# Reshaping a minibinder against a Bacteroides DUF985 protein

The target was a DUF985 domain-containing protein from Bacteroides: MKAADWIEHLNLRRHPEGGYYREIFRTGKMVDGNKPAMTSIYYLLENNEISAFHRLSSPEVWYYHAGYPLMLYVIHPDGRLVTHLMNTDISGEQQVAIEPGCWFAAELPSHFGYALVSCAVAPAFTFDNFELGTFDELSKLFPEHEEVLRRLCQ

The starting design was a 77-residue minibinder: GEELDAFEEENREFLRDKRSDIGAAVFLILFSLKMLKKHDSEEKKERYRRLLREGIEDLKERLEELAEELREFREER

This is the structural model for those sequences.
Amino acid sequence: MKAADWIEHLNLRRHPEGGYYREIFRTGKMVDGNKPAMTSIYYLLENNEISAFHRLSSPEVWYYHAGYPLMLYVIHPDGRLVTHLMNTDISGEQQVAIEPGCWFAAELPSHFGYALVSCAVAPAFTFDNFELGTFDELSKLFPEHEEVLRRLCQ
Amino acid sequence: GEELDAFEEENREFLRDKRSDIGAAVFLILFSLKMLKKHDSEEKKERYRRLLREGIEDLKERLEELAEELREFREER
Repeated sequence: MKAADWIEHLNLRRHPEGGYYREIFRTGKMVDGNKPAMTSIYYLLENNEISAFHRLSSPEVWYYHAGYPLMLYVIHPDGRLVTHLMNTDISGEQQVAIEPGCWFAAELPSHFGYALVSCAVAPAFTFDNFELGTFDELSKLFPEHEEVLRRLCQ
Repeated sequence: GEELDAFEEENREFLRDKRSDIGAAVFLILFSLKMLKKHDSEEKKERYRRLLREGIEDLKERLEELAEELREFREER
């Protein structure tokens, strides 16, 4: 199974922040502020692609499906960096919850192959609750993480 | 009403896919506009202007596809 097979099978589209994605679920149930209670996407990274550091005002859960190991980087508001290796084996995690307000990014440590995940956001992902980080902004906030920020910012 | 409900029932998968496609086009447009405000570099700005145009064209195409499907549904009835 190659990345192209998944991209075609799931009809994934290029994500402007990196990788490929497609929203496959958006509930009709509405919550505070007329937001859908939940949205979910497939998300795929391949080779040297990254999901660049960003944050949401809603929690987001990542679910690992297939491929090569994926490293998820989470910087908490207090500056503490936590990493999660995602894979299908008990040596890693298959499900990771990211609390609102954390900056997070992802890559394939191997820089080869692909990783397919799902990402669920509740209450729903909206553009208003999404923020993309730049190296200039984040390196001032978290100078101790300059190396990872230089690699994983747009 | 009753006719729109029938269209939704008979075209559920198509409408789900179209909602996703339209959402992606709108996201690309909004993302590009935000990045144009955020970056000062002409090189970066030209990239996001291109992405903005692509998002607008994509949205237009997706709306035409939806309109055509609705038109075809009505003609079959």

The site centered on a hydrophobic patch formed by the target's P16, F125, F127, F130 and L132, with its arginines R13, R14 and R22 nearby. The binder's first helix lay across the patch, while its second helix approached target R13. All structures and binding outcomes here were predicted from modeled complexes, and none was measured.

## Candidate 1: D5→E

Against the target, D5→E made for an essentially unchanged binder in the prediction. Neither acid at this first-helix position touched the target consistently, which probably explains why the extra length mattered little. A hydrogen bond appeared elsewhere, between binder Y48 and target E17, but the starting design remained the running best.

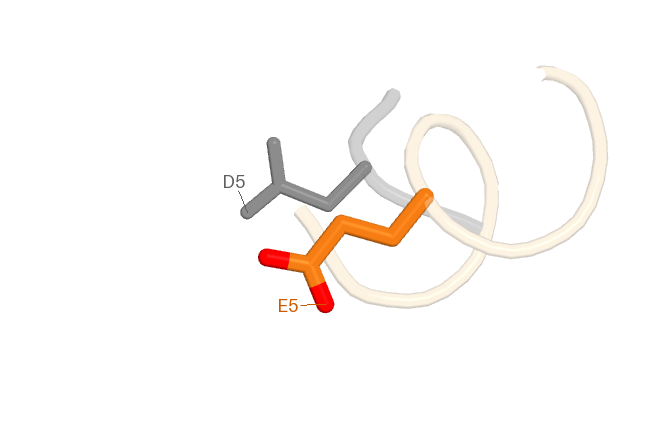
D5→E, with the old side chain gray and the new one orange; target residues, blue in close-ups, are too distant to appear here. Only one of the repeated predictions is pictured each time, with dashes for its possible hydrogen bonds; only those that persist from model to model count as bonds in the text.

## Candidate 2: L30→A/F31→E

The L30→A/F31→E variant's predicted engagement with the target faded sharply. In the first helix, L30 had rested against target F127, and F31 against target P16, F130 and L132. The variant could not be placed reliably. Lost hydrophobic surface and a charge introduced into the patch were both plausible causes.

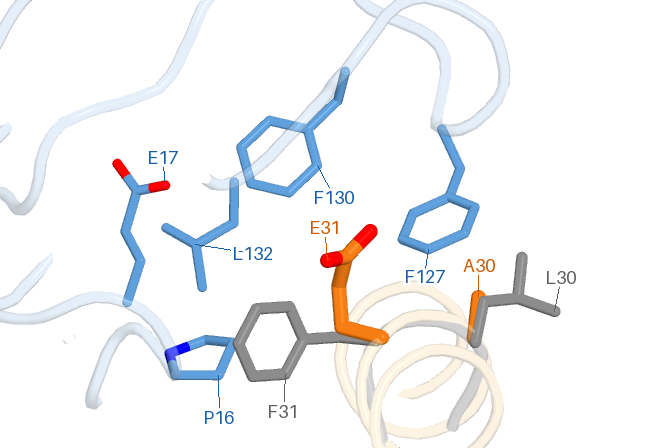
L30→A/F31→E laid onto the earlier pose, beside target P16, F127, F130 and L132.

## Candidate 3: D58→N

When D58→N went into the binder, predicted affinity fell. D58, on the second helix, had formed a salt bridge with target R13, whereas asparagine found no lasting partner. The two side chains are nearly the same size, so the negative charge was probably what counted.

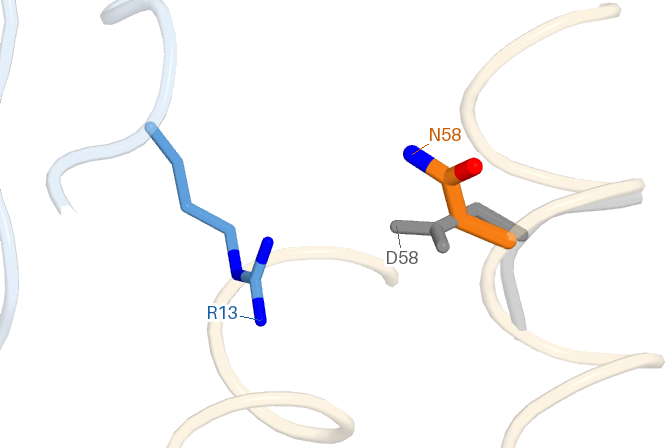
D58→N beside target R13.

## Candidate 4: F27→L

F27→L made for a far worse predicted binder. From the first helix, F27 had nestled among target H15, P16, F125 and F127, and with leucine no dependable complex emerged. Leucine is hydrophobic but lacks the broad aromatic face, on which the starting interface apparently relied.

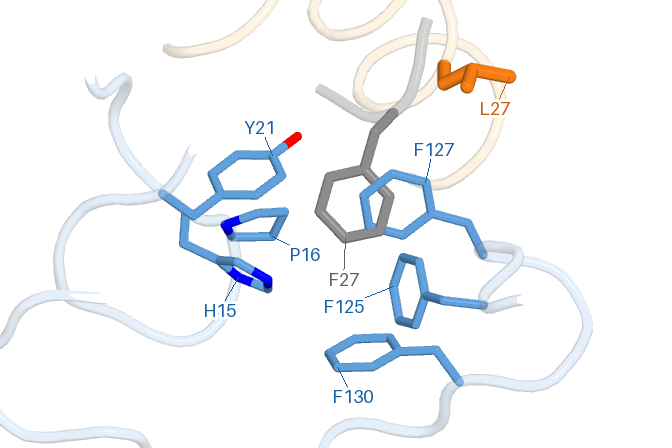
F27→L among target H15, P16, F125 and F127.

## Candidate 5: R16→A/K34→E

The R16→A/K34→E variant's computed engagement remained steady. Binder R16 had only grazed target I24, and alanine made no persistent contact. K34 had leaned on target F127 and hydrogen-bonded to the backbone of target F130, while glutamate merely brushed F127. Both original first-helix side chains therefore seemed dispensable, though neither replacement was kept.

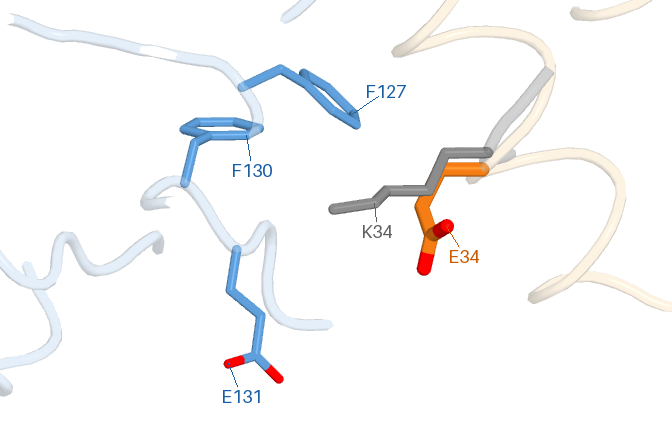
K34→E near target F127, F130 and E131.

## Candidate 6: D21→S/F27→L

With D21→S/F27→L in the binder, predicted affinity fell steeply. D21 had made only glancing contact with target R13, while F27 had sat in the hydrophobic patch. The variant had no trustworthy placement. Leucine alone had already produced a similar result, and serine evidently did not rescue it.

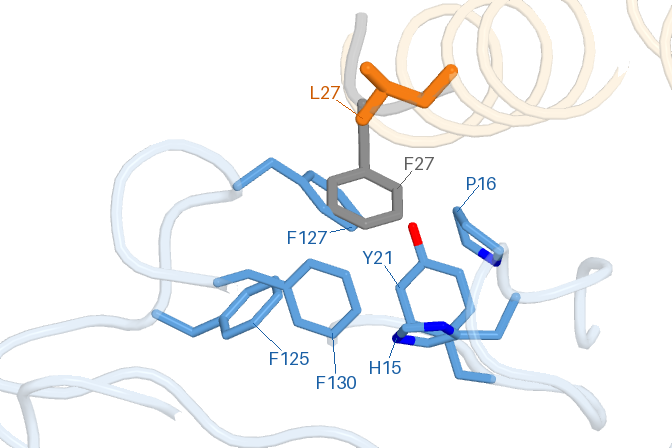
F27→L with target H15, P16, Y21, F125, F127 and F130.

## Candidate 7: F31→V/K34→W

F31→V/K34→W made for a binder of about the same predicted strength. Valine still met target P16 and F130 but no longer reached L132. Tryptophan exchanged the lysine's contacts for one with target E131. Elsewhere, binder A24, R47 and L51 picked up target Y21, Q154 and R14, respectively. Gains may have offset losses, and the starting design stayed the running best.

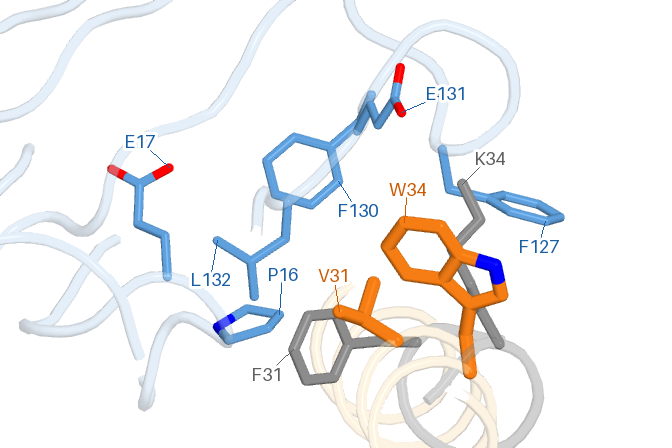
F31→V/K34→W near target P16, F130, E131 and L132.

## Candidate 8: S20→A/F31→T

The S20→A/F31→T variant's predicted engagement intensified, and it became the running best. Alanine gave up the serine's hydrogen bond to the backbone of target E23, and threonine retained only target P16 from the phenylalanine's partners. Binder K34 also lost its hold on target F127 and F130.

The gains lay elsewhere: binder K38 settled against target E137, and binder H39 and R47 hydrogen-bonded to target Q154. Smaller side chains may have let the helices seat differently, although neither replacement was tested alone.

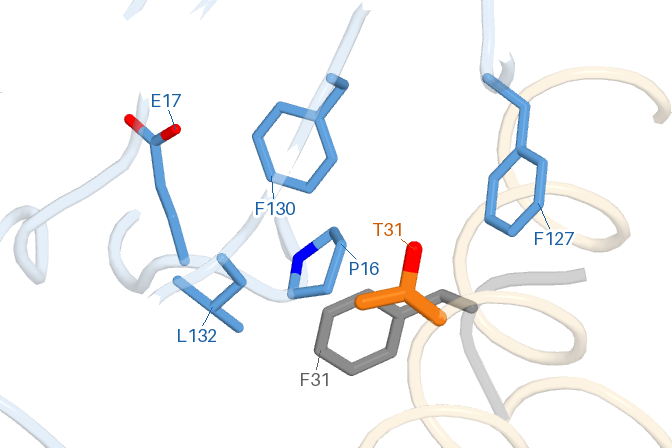
F31→T beside target P16, F130 and L132.

## Candidate 9: F27→I/L51→K

When F27→I/L51→K went into the new running best, modeled affinity dropped sharply. Of the phenylalanine's partners, isoleucine kept only target F125. On the second helix, L51 had lain against target R14, whereas lysine just skimmed target Q154.

The whole binder shifted, separating its T31 from target P16 and its K38 from target L132 and T134, and bringing its K18 near the like-charged target R13. Poor fit of the branched isoleucine or repulsion between K51 and target R14 could have contributed.

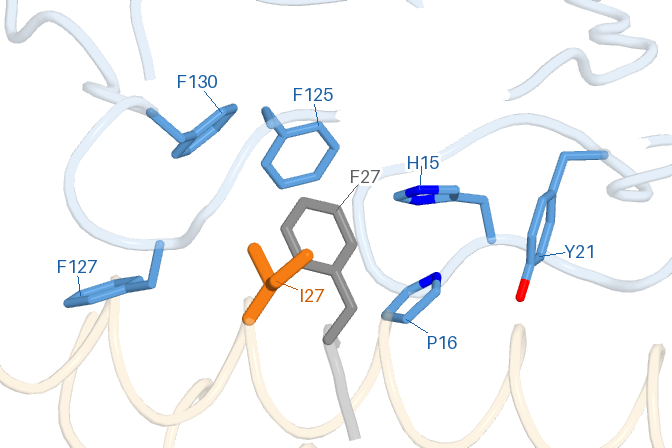
F27→I among target H15, P16, F125, F127 and F130.

## Candidate 10: D17→E/T31→F

D17→E/T31→F made for a much weaker binder in the prediction. Binder D17 had formed a salt bridge with target R22, which the longer glutamate scarcely contacted. Phenylalanine recovered target F130 and L132, but binder K38, H39 and R47 lost contacts with target E137 and Q154. That partial reversal of the earlier gains suggested that bulk at position 31 carried a cost farther along, though the lost salt bridge may also have mattered.

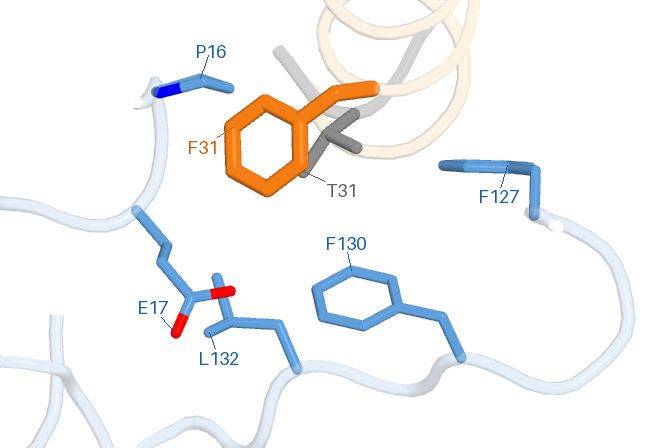
T31→F beside target P16, F130 and L132.

## Candidate 11: A24→E/R47→K

The A24→E/R47→K variant's expected engagement faded greatly. Glutamate kept the alanine's contacts with target R13 and Y21, adding salt bridges to target R13 and R22 and a hydrogen bond to the backbone of target E23. Lysine, on the second helix, preserved a hydrogen bond to target Q154 but not the arginine's packing.

Meanwhile, target R22 lost its bridge to binder D17 and gained one to binder D21. These largely favorable-looking contacts did not explain the result.

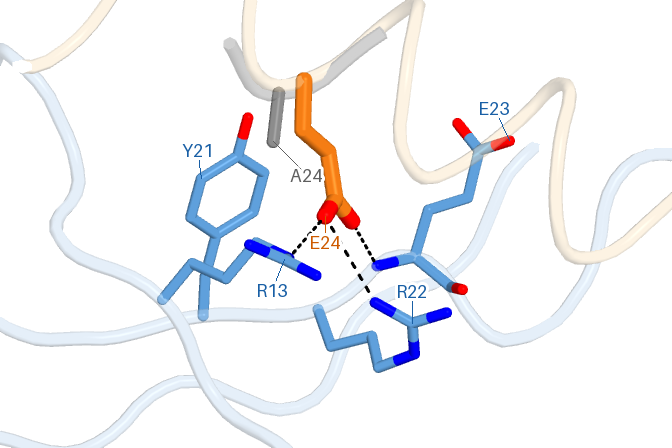
A24→E near target R13, Y21, R22 and E23.

## Candidate 12: F27→L/R47→Y

With F27→L/R47→Y in the binder, predicted affinity rose, and both replacements joined the running best. Leucine held target P16, F125 and F130 while releasing H15 and F127. Tyrosine lay against target Q154 without the arginine's hydrogen bond. Binder K44 also reached Q154, as binder H39 lost its bond there.

F27→L had been very damaging in the starting design, so its effect apparently depended on context. Y47, the inherited A20 and T31, or their combination may have accommodated it.

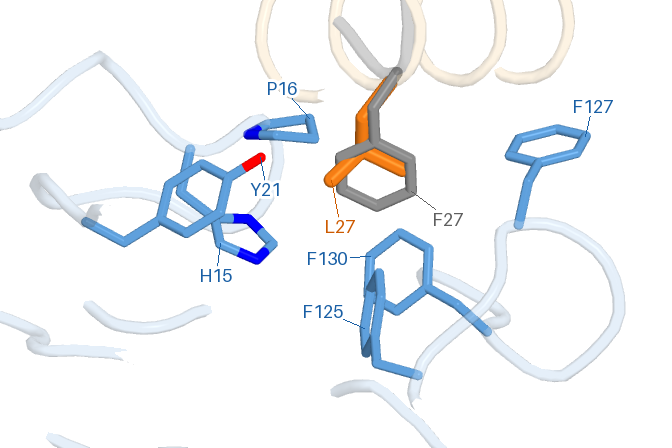
F27→L among target H15, P16, F125, F127 and F130.

## Candidate 13: L27→E/T31→R

L27→E/T31→R made for a far poorer predicted binder. L27 had occupied the hydrophobic patch, with T31 one turn away touching target P16 and L132. With both charged, the binder found no convincing position. Charged groups are costly to pull out of water, and this patch probably offered little in return.

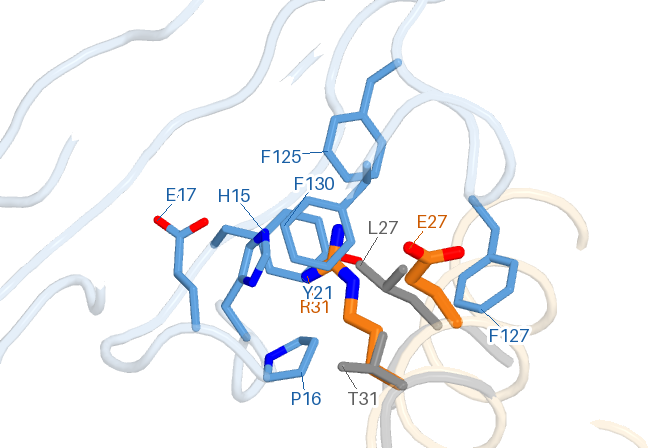
L27→E/T31→R laid onto the earlier pose, near target P16, F125, F127 and F130.

## Candidate 14: A24→V

The A24→V variant's modeled engagement faded drastically. Alanine had fitted against target R13 and Y21, and valine left the complex uncertain. Since the pair containing glutamate here had also fared badly, the first helix probably ran too close to the target to favor a larger side chain.

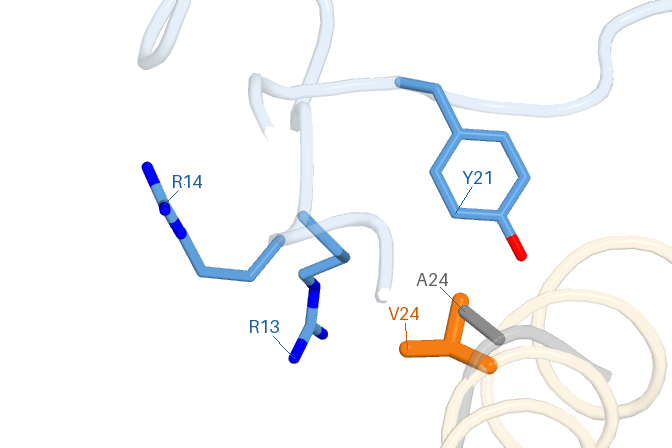
A24→V beside target R13, R14 and Y21.

## Candidate 15: T31→Y

When T31→Y went into the binder, predicted affinity plunged. Threonine had touched target P16 and L132, while tyrosine yielded no reliable arrangement. Phenylalanine had fitted here in earlier designs, so a ring was not impossible. The adjusted interface may have had too little room for tyrosine, or no partner for its hydroxyl.

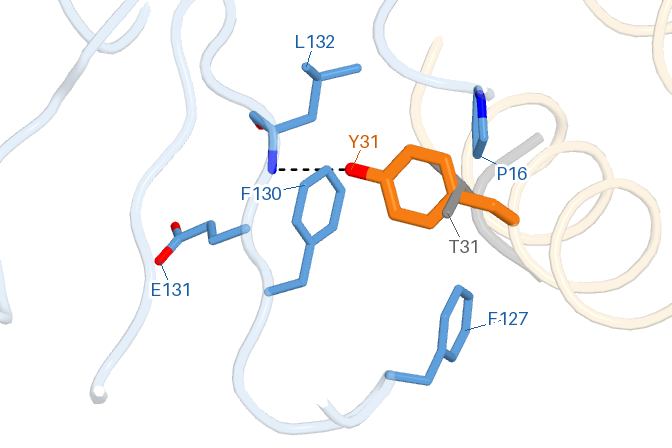
T31→Y near target P16, F130 and L132.

## Candidate 16: M35→S/Y47→W

M35→S/Y47→W made for a much worse binder in the modeling, with no credible placement. M35, on the first helix, had covered target L132, and Y47 had met target Q154. Small, polar serine could have left the leucine exposed, or tryptophan could have crowded the glutamine. The pairing left the cause unresolved.

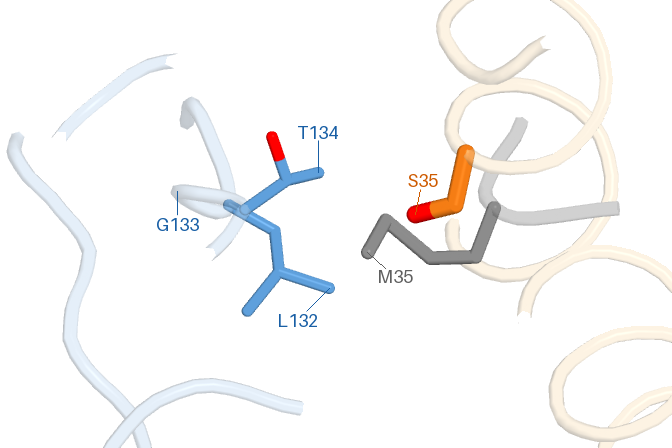
M35→S beside target L132, G133 and T134.

## Candidate 17: E54→I

The E54→I variant's predicted engagement weakened severely. On the second helix, E54 had lain along target R14 and formed a salt bridge with it. Isoleucine cannot pair with a charge, and the variant could not be positioned with any certainty, suggesting that this bridge helped anchor the helix.

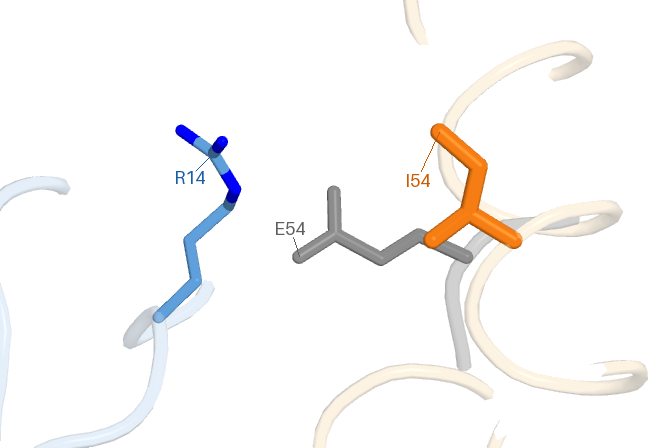
E54→I laid onto the earlier pose, beside target R14.

## Candidate 18: R62→D

With R62→D in the binder, computed affinity rose, giving a new running best. R62 had placed a positive charge on the second helix close to target R13. Aspartate formed a salt bridge there instead, and binder D21 also settled against R13. Turning repulsion into attraction was the likely reason for the gain.

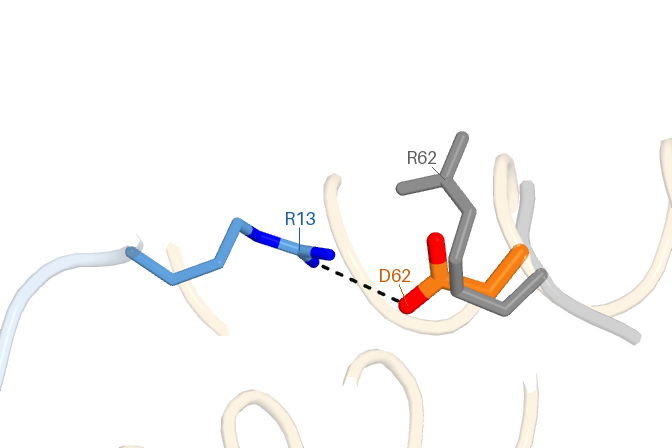
R62→D beside target R13.

## Candidate 19: I56→K/E65→R

I56→K/E65→R made for a binder with little change in predicted affinity. Neither second-helix position had a lasting target contact before or after, which probably explains why the added positive charge was tolerated. Binder D21 lost its packing against target R13, and the pair was not carried forward.

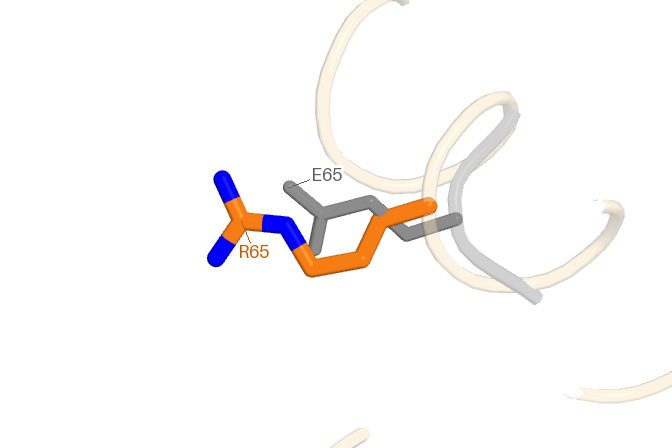
E65→R, with no target residue near enough to be drawn.

## The final design

Candidate 18 was the overall best, carrying S20→A/F27→L/F31→T/R47→Y/R62→D. It was predicted to bind far better than the starting design, through a confidently modeled interface.

Its sequence was: GEELDAFEEENREFLRDKRADIGAAVLLILTSLKMLKKHDSEEKKEYYRRLLREGIEDLKEDLEELAEELREFREER

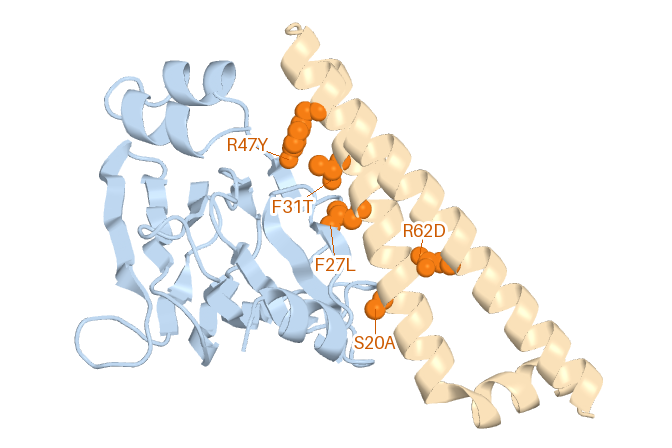
The final complex, with the target pale blue, the binder pale orange and the side chains that differ from the start as orange spheres.

## What this target wants from a binder

The predictions favored acidic side chains facing the target's arginines: binder D58 and D62 at R13, E54 at R14, D17 at R22, and D21 between R13 and R22. The evidence was clearest at positions 54, 58 and 62, each tested alone.

Along the first helix, they favored a tiny alanine at 24 against target R13 and Y21, a hydrophobic residue at 27 against target P16, F125 and F130, and a compact threonine at 31. Leucine served at 27 only in the company of A20, T31 and Y47. Binder L28, L30 and M35 completed the hydrophobic face. Beyond it, binder K38 held target L132, T134 and E137, while binder K44 and Y47 met target Q154, though their individual contributions were not isolated.

The predictions argued against charges at binder positions 27 and 31, extra bulk at 24 or 31, and removing acids or placing positive charges opposite target R13 and R14. They also cautioned against judging a replacement by its own contacts, since the fit of the whole binder sometimes improved as local contacts were lost.